# Nanobody mutations against a bacterial antibiotic biosynthesis monooxygenase

The target was a bacterial antibiotic biosynthesis monooxygenase, possibly one domain of it. Its site spanned helical residues between E63 and D85, loop residue I86 and strand residues including M89 and R90. All structures and binding effects here were computed, not measured.

Target sequence: MVIEYIRYRIDASRRDEFERAYAEGSRSLETSSHCLTYEVGRGVEDPESYIVRIEWDSVEGHEQGFRKSPEFGEFFAAVKPFFDDIQEMRHYEAIGPTVA

Starting nanobody: EVQLVESGGGLVQPGGSLRLSCAASGFKSRVGAIAWFRQAPGKEREGVSGISLDDGRTYYADSVKGRFTISSDNAKNTVYLQMNSLRPEDTAVYYCARIYEFLDDEPSPDEVVYWGKGTLVTVSS

Backbone model:
């Protein structure tokens, strides 16, 4: 299991458009057998800041499974208008127990 | 506001060389990659080479390995494709493209965020 974080900065005038895009794109994530869970957060201190957290079964499952599937095509079409607003997009490994 | 402008195409004899340039402007981040695609008459666009904007990793299609070299010049925001030992089958329109994420694998048109206009390369005796 790996975690993908995608950080965005979204102008306030595009907030509704962005949140609708991810509501649409999340359906493609739900369809993928490689996506274990996902969430999208809007910043509390800075509402123009967003973070997308996706748990993939593996890097290979993400990159060779999802990215090569029809589900990716639908996901990409939904979120593509915001590609230039991505600040970071990387995989991380969990290194210890999570505290709630 | 993001723009990709190709240059350097032209007519060259077999065995010759050309250097393509892709001038990029308006990029806000180093996420993703720049890739070169080509489309020969009557064929689909195919990925030729790519370079990660993040860490500089590169990909080459088997048909061009050892003959083509992709590189970047960060000071000029320009990606280059050096094409050596050109063959008639390299004749195509070459497109520069910004792609979603570098996979160290053949780039697909389905992951392109922005296309350039294309530059024609003709390899003919």

Numbering is sequential along each chain, not by an antibody scheme. Mutated residues belong to the binder, and the residues they contact belong to the target.

## Trial 1

The mutations were V to S at position 31 (CDR1), Y to F at 100 and D to Y at 110 (both CDR3). V31 and Y100 shared target F83 and M89, while D110 grazed F76. Relative to the starting design, the set seemed to strongly disfavor complex formation. No reliable pose emerged to show why.

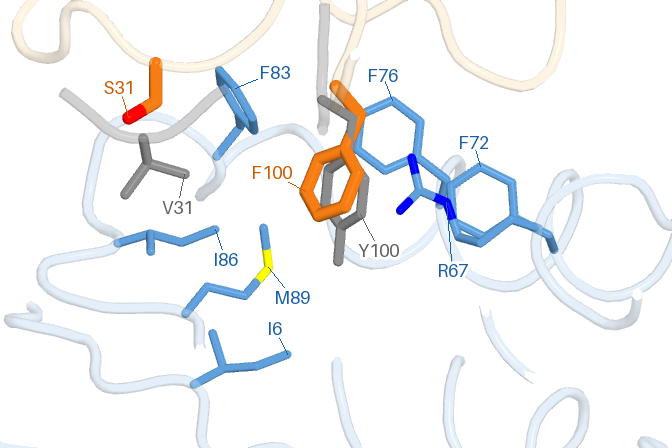
Y to F at 100 and V to S at 31 near target F76, F83 and M89, with old side chains gray, new ones orange and target residues blue. Throughout, dashed lines are the polar contacts of just the one model drawn; the text follows the consensus of the predictions, so the two can differ.

## Trial 2

CDR3 took R to S at position 98 and I to F at 99. R98 had rested on F83, which I99 only brushed. This variant was predicted to bind far less tightly than the starting design. It could not be placed confidently, leaving the cause open.

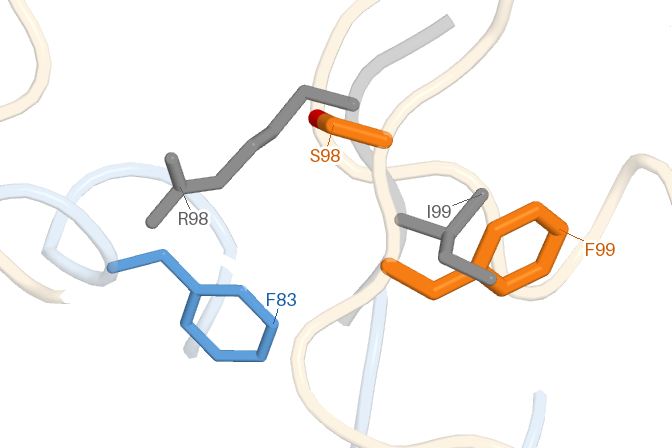
R to S at 98 and I to F at 99 near target F83.

## Trial 3

The mutations were E to D at position 101, L to A at 103 and D to F at 110. E101 had formed a salt bridge with R67, L103 lay against E63 and R67, and D110 grazed F76. The predicted interaction was preserved, and the starting design stayed. D101 hydrogen-bonded to R67 through the backbone, A103 kept E63, and F110 still grazed F76. A new salt bridge from binder R98 to target D84 perhaps offset the losses.

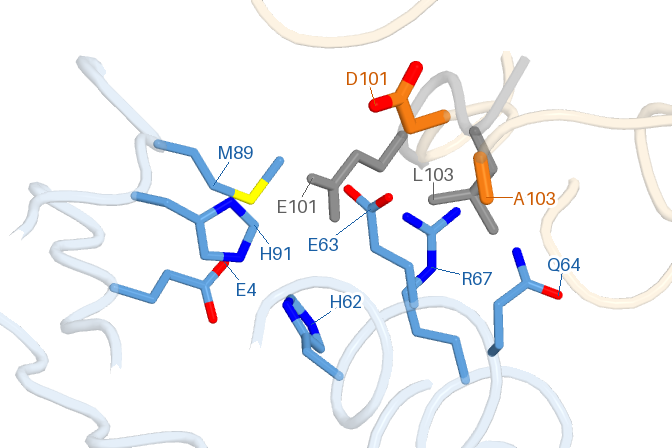
E to D at 101 and L to A at 103 near target E63 and R67.

## Trial 4

This trial combined Y to P at position 100 with Y to F at 114. Y100 had touched R67, F72, F76, F83 and M89, and Y114 hydrogen-bonded to D84. The pair seemed to disfavor complex formation. P100 kept only F76 and F83, and F114, lacking a hydroxyl, lost D84. Either loss could have mattered.

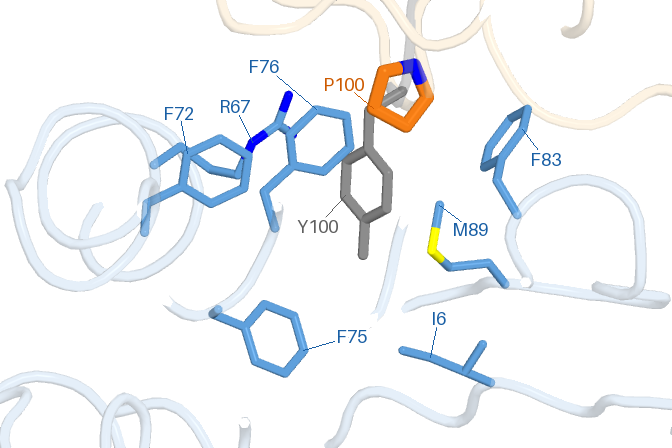
Y to P at 100 near target F72, F76 and F83.

## Trial 5

The mutations were R to F at position 98, which lay against F83, and V to Y at 112, whose backbone bonded to K80. Binding was predicted to be far weaker than at the start. The pose was too uncertain to explain this.

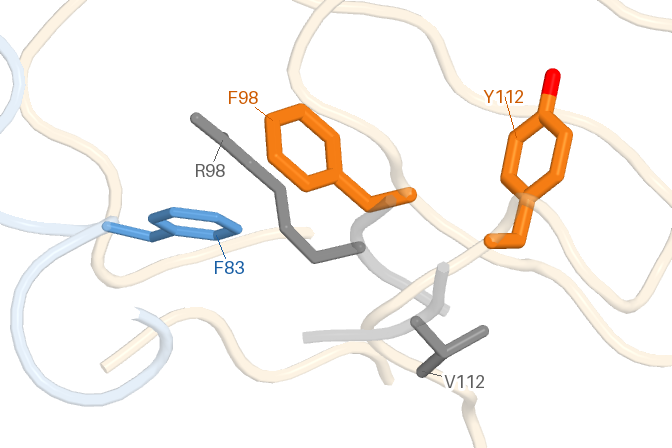
V to Y at 112 and R to F at 98 near target F83.

## Trial 6

D to R at position 54 (CDR2) came with L to K at 103. D54 had paired with R90, and L103 touched E63 and R67. The modelled interaction was greatly weakened, with no dependable pose. Both new positive charges may have been repelled by target arginines.

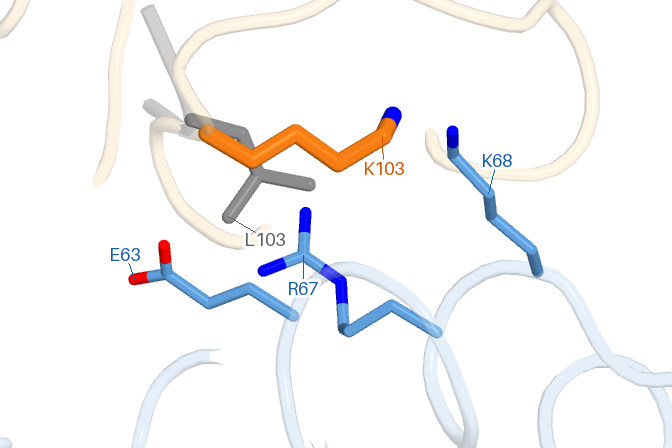
L to K at 103 near target E63, R67 and K68.

## Trial 7

The mutations were L to N at position 103, D to N at 105 and Y to F at 114. The old residues had touched E63 and R67, paired with K68, and bonded to D84, respectively. The set seemed to strongly disfavor complex formation. No pose was trustworthy, though losing a charge and a hydroxyl plausibly contributed.

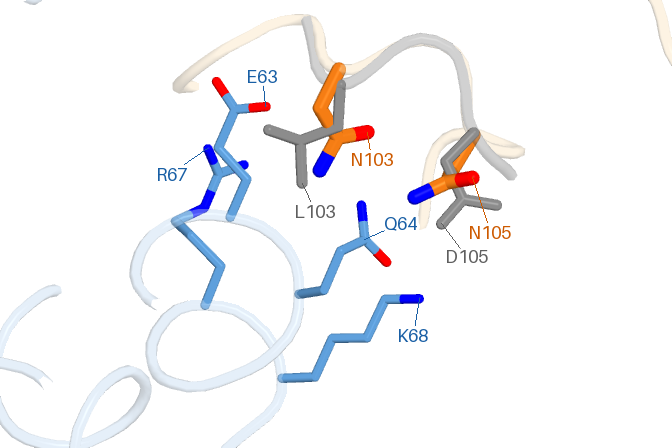
L to N at 103 and D to N at 105 near target R67 and K68.

## Trial 8

The mutations were K to R at position 28, V to A at 31 and Y to W at 100. K28 had paired with D85, V31 touched F83, I86, E88 and M89, and Y100 lay on the phenylalanine patch. This variant was predicted to bind more tightly than the start, and it became the best design so far.

R28 kept the salt bridge, and A31 kept F83 and I86. W100 left R67 but added F75, V79 and I86. The larger ring probably covered the hydrophobic surface better, perhaps using room freed by alanine, though no mutation was tested alone.

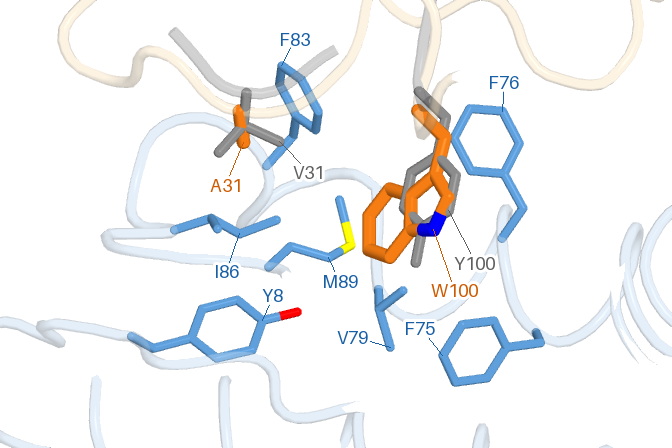
Y to W at 100 and V to A at 31 near target F75, V79, F83 and I86.

## Trial 9

The new best design took A to F at position 31, W to Y at 100 and E to L at 101. A31 and W100 had shared F83 and I86, while E101 bonded to R67 and H91. The predicted interaction was greatly weakened. F31 shifted toward Q87, E88 and M89, Y100 lost F75, V79 and I86, and L101 merely rested on R67. Poorer hydrophobic coverage was one likely cause.

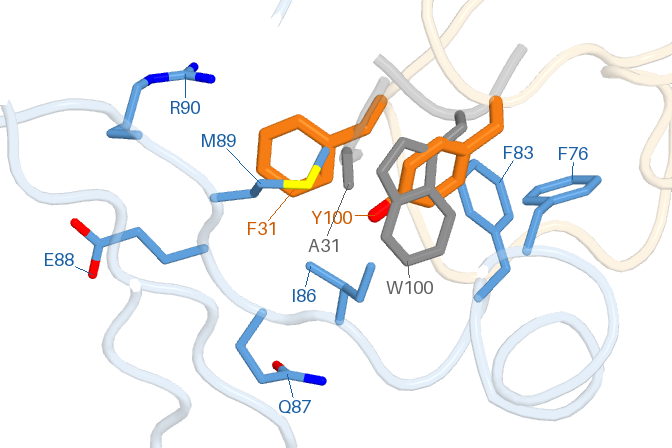
W to Y at 100 and A to F at 31 near target F83, I86 and M89.

## Trial 10

The mutations were R to P at position 28, R to D at 98 and D to Q at 110. R28 had engaged D84 and D85, R98 touched F83, and D110 skimmed F72 and F76. The set seemed to strongly disfavor complex formation. D98 kept F83, and Q110 touched F72 and bonded to the R67 backbone. However, P28 and binder S29 lost their contacts, suggesting that CDR1 had come loose.

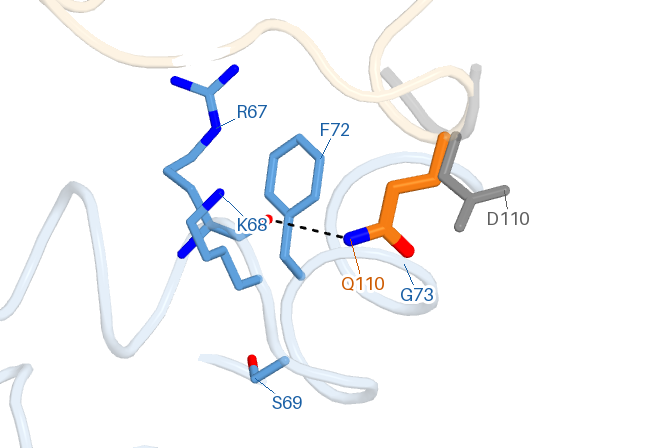
D to Q at 110 near target R67 and F72.

## Trial 11

The mutations were R to K at position 28, D to E at 54 and E to G at 101. These had formed salt bridges with D85, R90 and R67, respectively. The variant was expected to bind less tightly than the best design so far. K28 and E54 kept their bridges, but G101 only brushed R67. Thinner packing may have contributed, as K28 lost D84, binder A31 lost F83 and binder W100 lost F72.

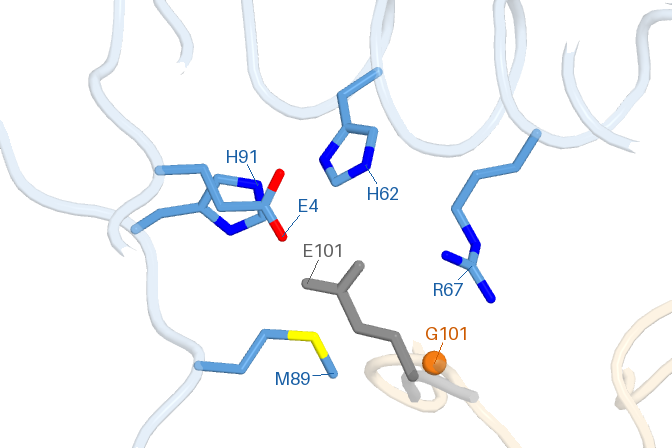
E to G at 101 near target E4, R67 and H91.

## Trial 12

The mutations were S to L at position 29, D to Y at 105 and V to F at 113. S29 had bonded to the I86 backbone, D105 paired with K68, and V113 lay against F76, K80 and F83. The computed interaction was greatly weakened, and no credible pose resulted. Lost polar bonds or crowding could have been responsible.

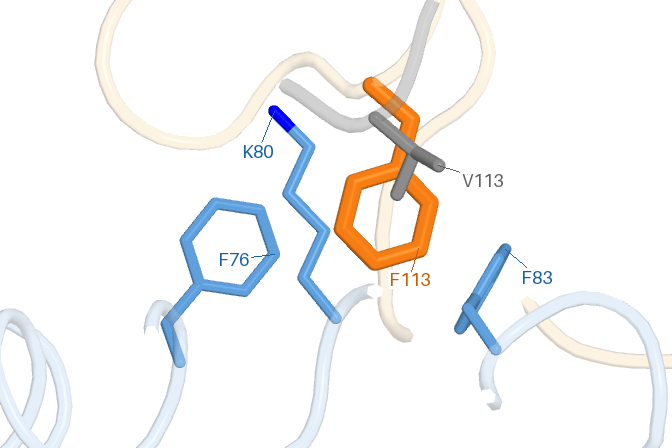
V to F at 113 near target F76, K80 and F83.

## Trial 13

I to T at position 34 came with I to L at 99. I34 had no lasting target contact, and I99 grazed F83. The pair seemed to favor complex formation and was carried forward. Neither residue gained contacts, but binder R28 and S29 formed new bonds with D84, while binder Y114 lost its own. The effect was probably indirect, through loop positioning.

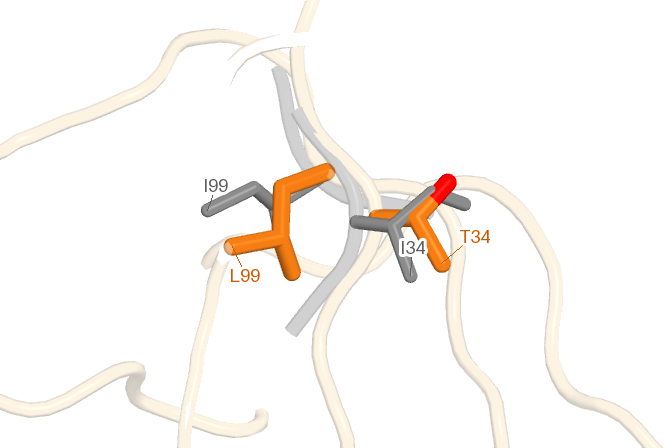
I to L at 99 and I to T at 34, with no target residue close enough to draw.

## Trial 14

The mutations were D to E at position 54, F to A at 102 and P to E at 109. Only D54 had a steady partner, R90. This variant was predicted to bind less tightly than the trial 13 design. E54 kept R90, A102 made a backbone bond with R67, and E109 stayed free. Binder L103 lost its packing and binder D104 approached the like-charged E63, but the contacts did not settle the cause.

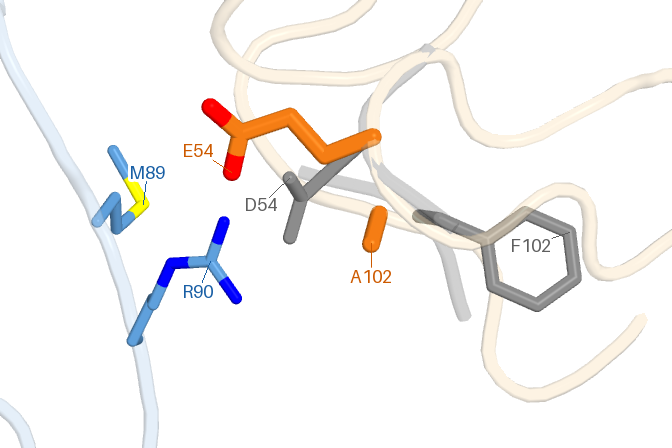
D to E at 54 and F to A at 102 near target M89 and R90.

## Trial 15

Three reversions were combined: R to K at position 28, T to I at 34 and W to Y at 100. R28 had paired with D84 and D85, T34 had no partner, and W100 covered the hydrophobic patch. The predicted interaction was greatly weakened. K28 barely reached D84, I34 stayed free, and Y100 traded V79 and I86 for R67 and F72. Both anchor points probably suffered.

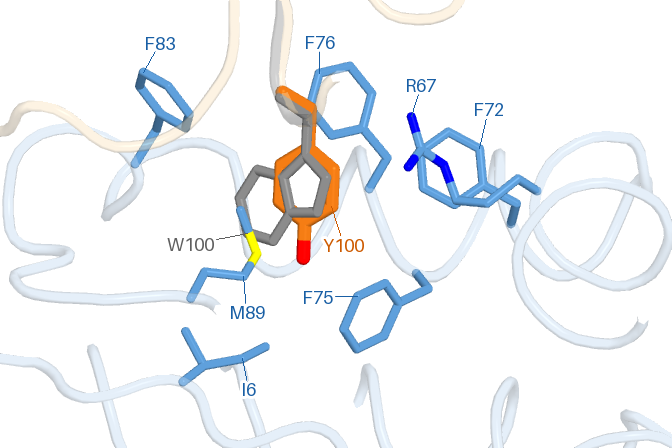
W to Y at 100 near target R67, F72 and F83.

## Trial 16

The mutations were R to K at position 28, W to Y at 100 and E to L at 101. R28 had held D84 and D85, W100 the hydrophobic patch, and E101 both R67 and H91. The set seemed to strongly disfavor complex formation. K28 lost the D84 salt bridge, L101 only rested on R67, and Y100 again missed V79 and I86. The recurring pattern suggested that tryptophan's reach mattered.

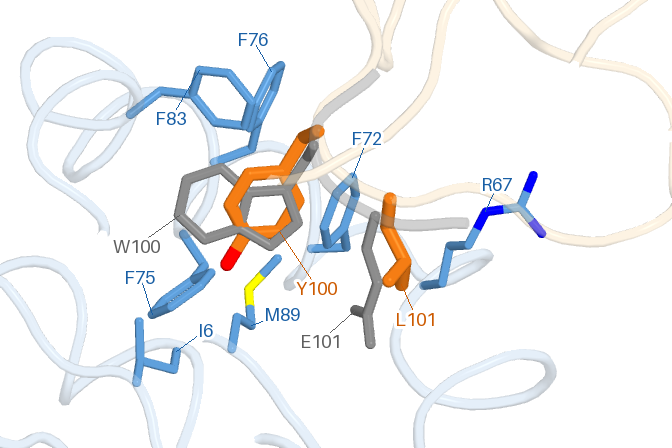
W to Y at 100 and E to L at 101 near target R67, F83 and M89.

## Trial 17

The mutations were R to P at position 28, V to Y at 112 and Y to F at 114. The old residues had contacted D84 and D85, K80, and F83, respectively. The variant was expected to bind far less tightly than the best design so far. Its placement was unreliable, but proline could not have kept arginine's salt bridges.

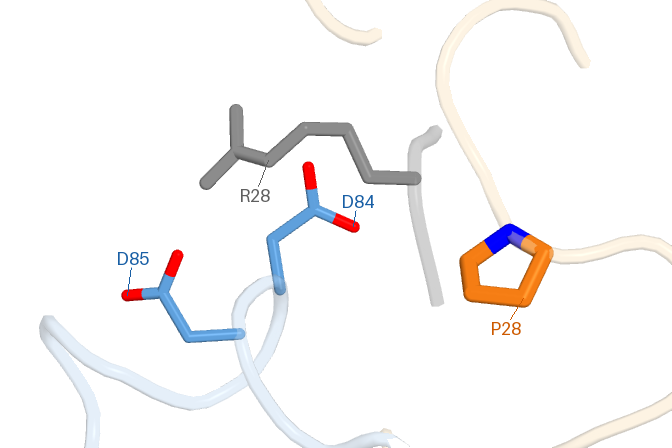
R to P at 28 near target D84 and D85, with the variant laid onto the earlier design's pose.

## Trial 18

The mutations were R to S at position 28, S to A at 29 and D to S at 105. R28 and S29 had bonded to the D84 to I86 stretch, and D105 to K68. The modelled interaction was greatly weakened. S28 grazed D84, A29 merely packed there, and S105 hardly reached K68. Losing these polar bonds was the likely reason.

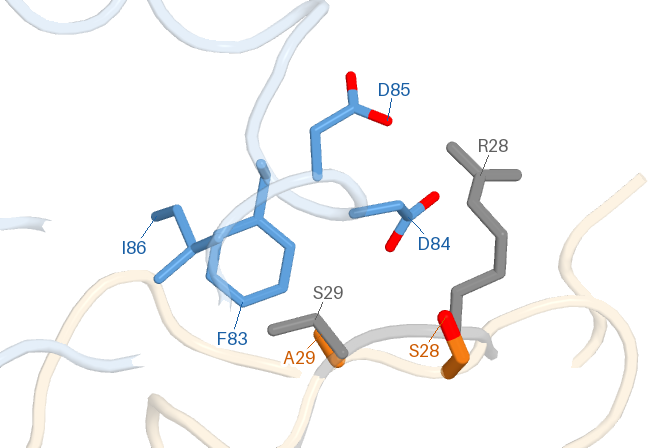
S to A at 29 and R to S at 28 near target D84, D85 and I86.

## Trial 19

The mutations were E to G at position 101, F to A at 102 and P to E at 109. E101 had bonded to R67 and H91 but sat near the like-charged E4, and the others had no steady partners. The set seemed to favor complex formation and was kept.

G101 brushed R67, A102 made a backbone bond with it, and E109 stayed free. Binder R57 gained a salt bridge with E63, and binder W100 regained F75. A more flexible loop with less repulsion from E4 may have helped, although glycine had not sufficed in trial 11. Trials 11 and 14 both carried E54, which may have masked a benefit.

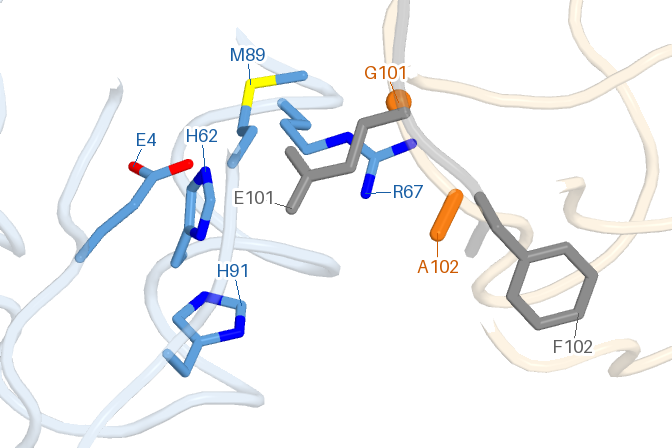
E to G at 101 and F to A at 102 near target E4, R67 and H91.

## What the predictions favor

The best design overall combined trials 8, 13 and 19. It had a confidently modelled interface and was predicted to bind far better than the start.

Final nanobody: EVQLVESGGGLVQPGGSLRLSCAASGFRSRAGATAWFRQAPGKEREGVSGISLDDGRTYYADSVKGRFTISSDNAKNTVYLQMNSLRPEDTAVYYCARLWGALDDEPSEDEVVYWGKGTLVTVSS

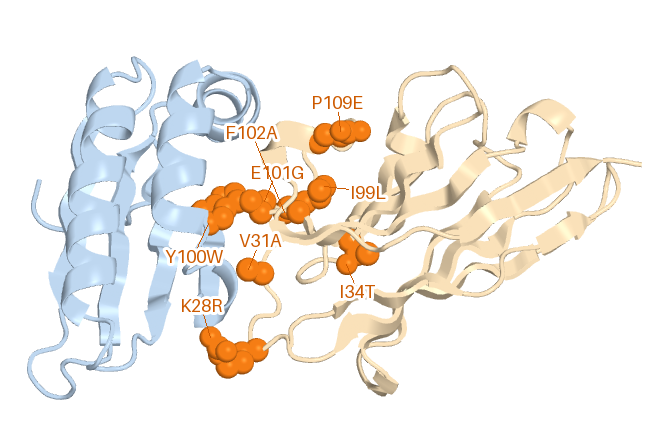
The whole final complex, with the target pale blue, the binder pale orange and changed side chains as orange spheres.

The predictions favored a large aromatic, tryptophan, at binder position 100, covering target F72, F75, F76, V79, F83, I86 and M89. Small A31, V113 and R98 packed around it at F83. In CDR1, they favored arginine at 28 for the acidic D84 and D85, and serine at 29 for the I86 backbone.

At the rim, complementary charges paired binder D54 with target R90, binder R57 with target E63, and binder E111 with target R67. Small residues at 101 and 102 suited the final loop, while T34 and L99 appeared to help indirectly.

The predictions argued against shrinking W100, removing the charge at 28, replacing D54 or R98, and putting bulky aromatics at 31, 112 or 113. Every trial changed several residues, so these preferences remain inferences from combinations.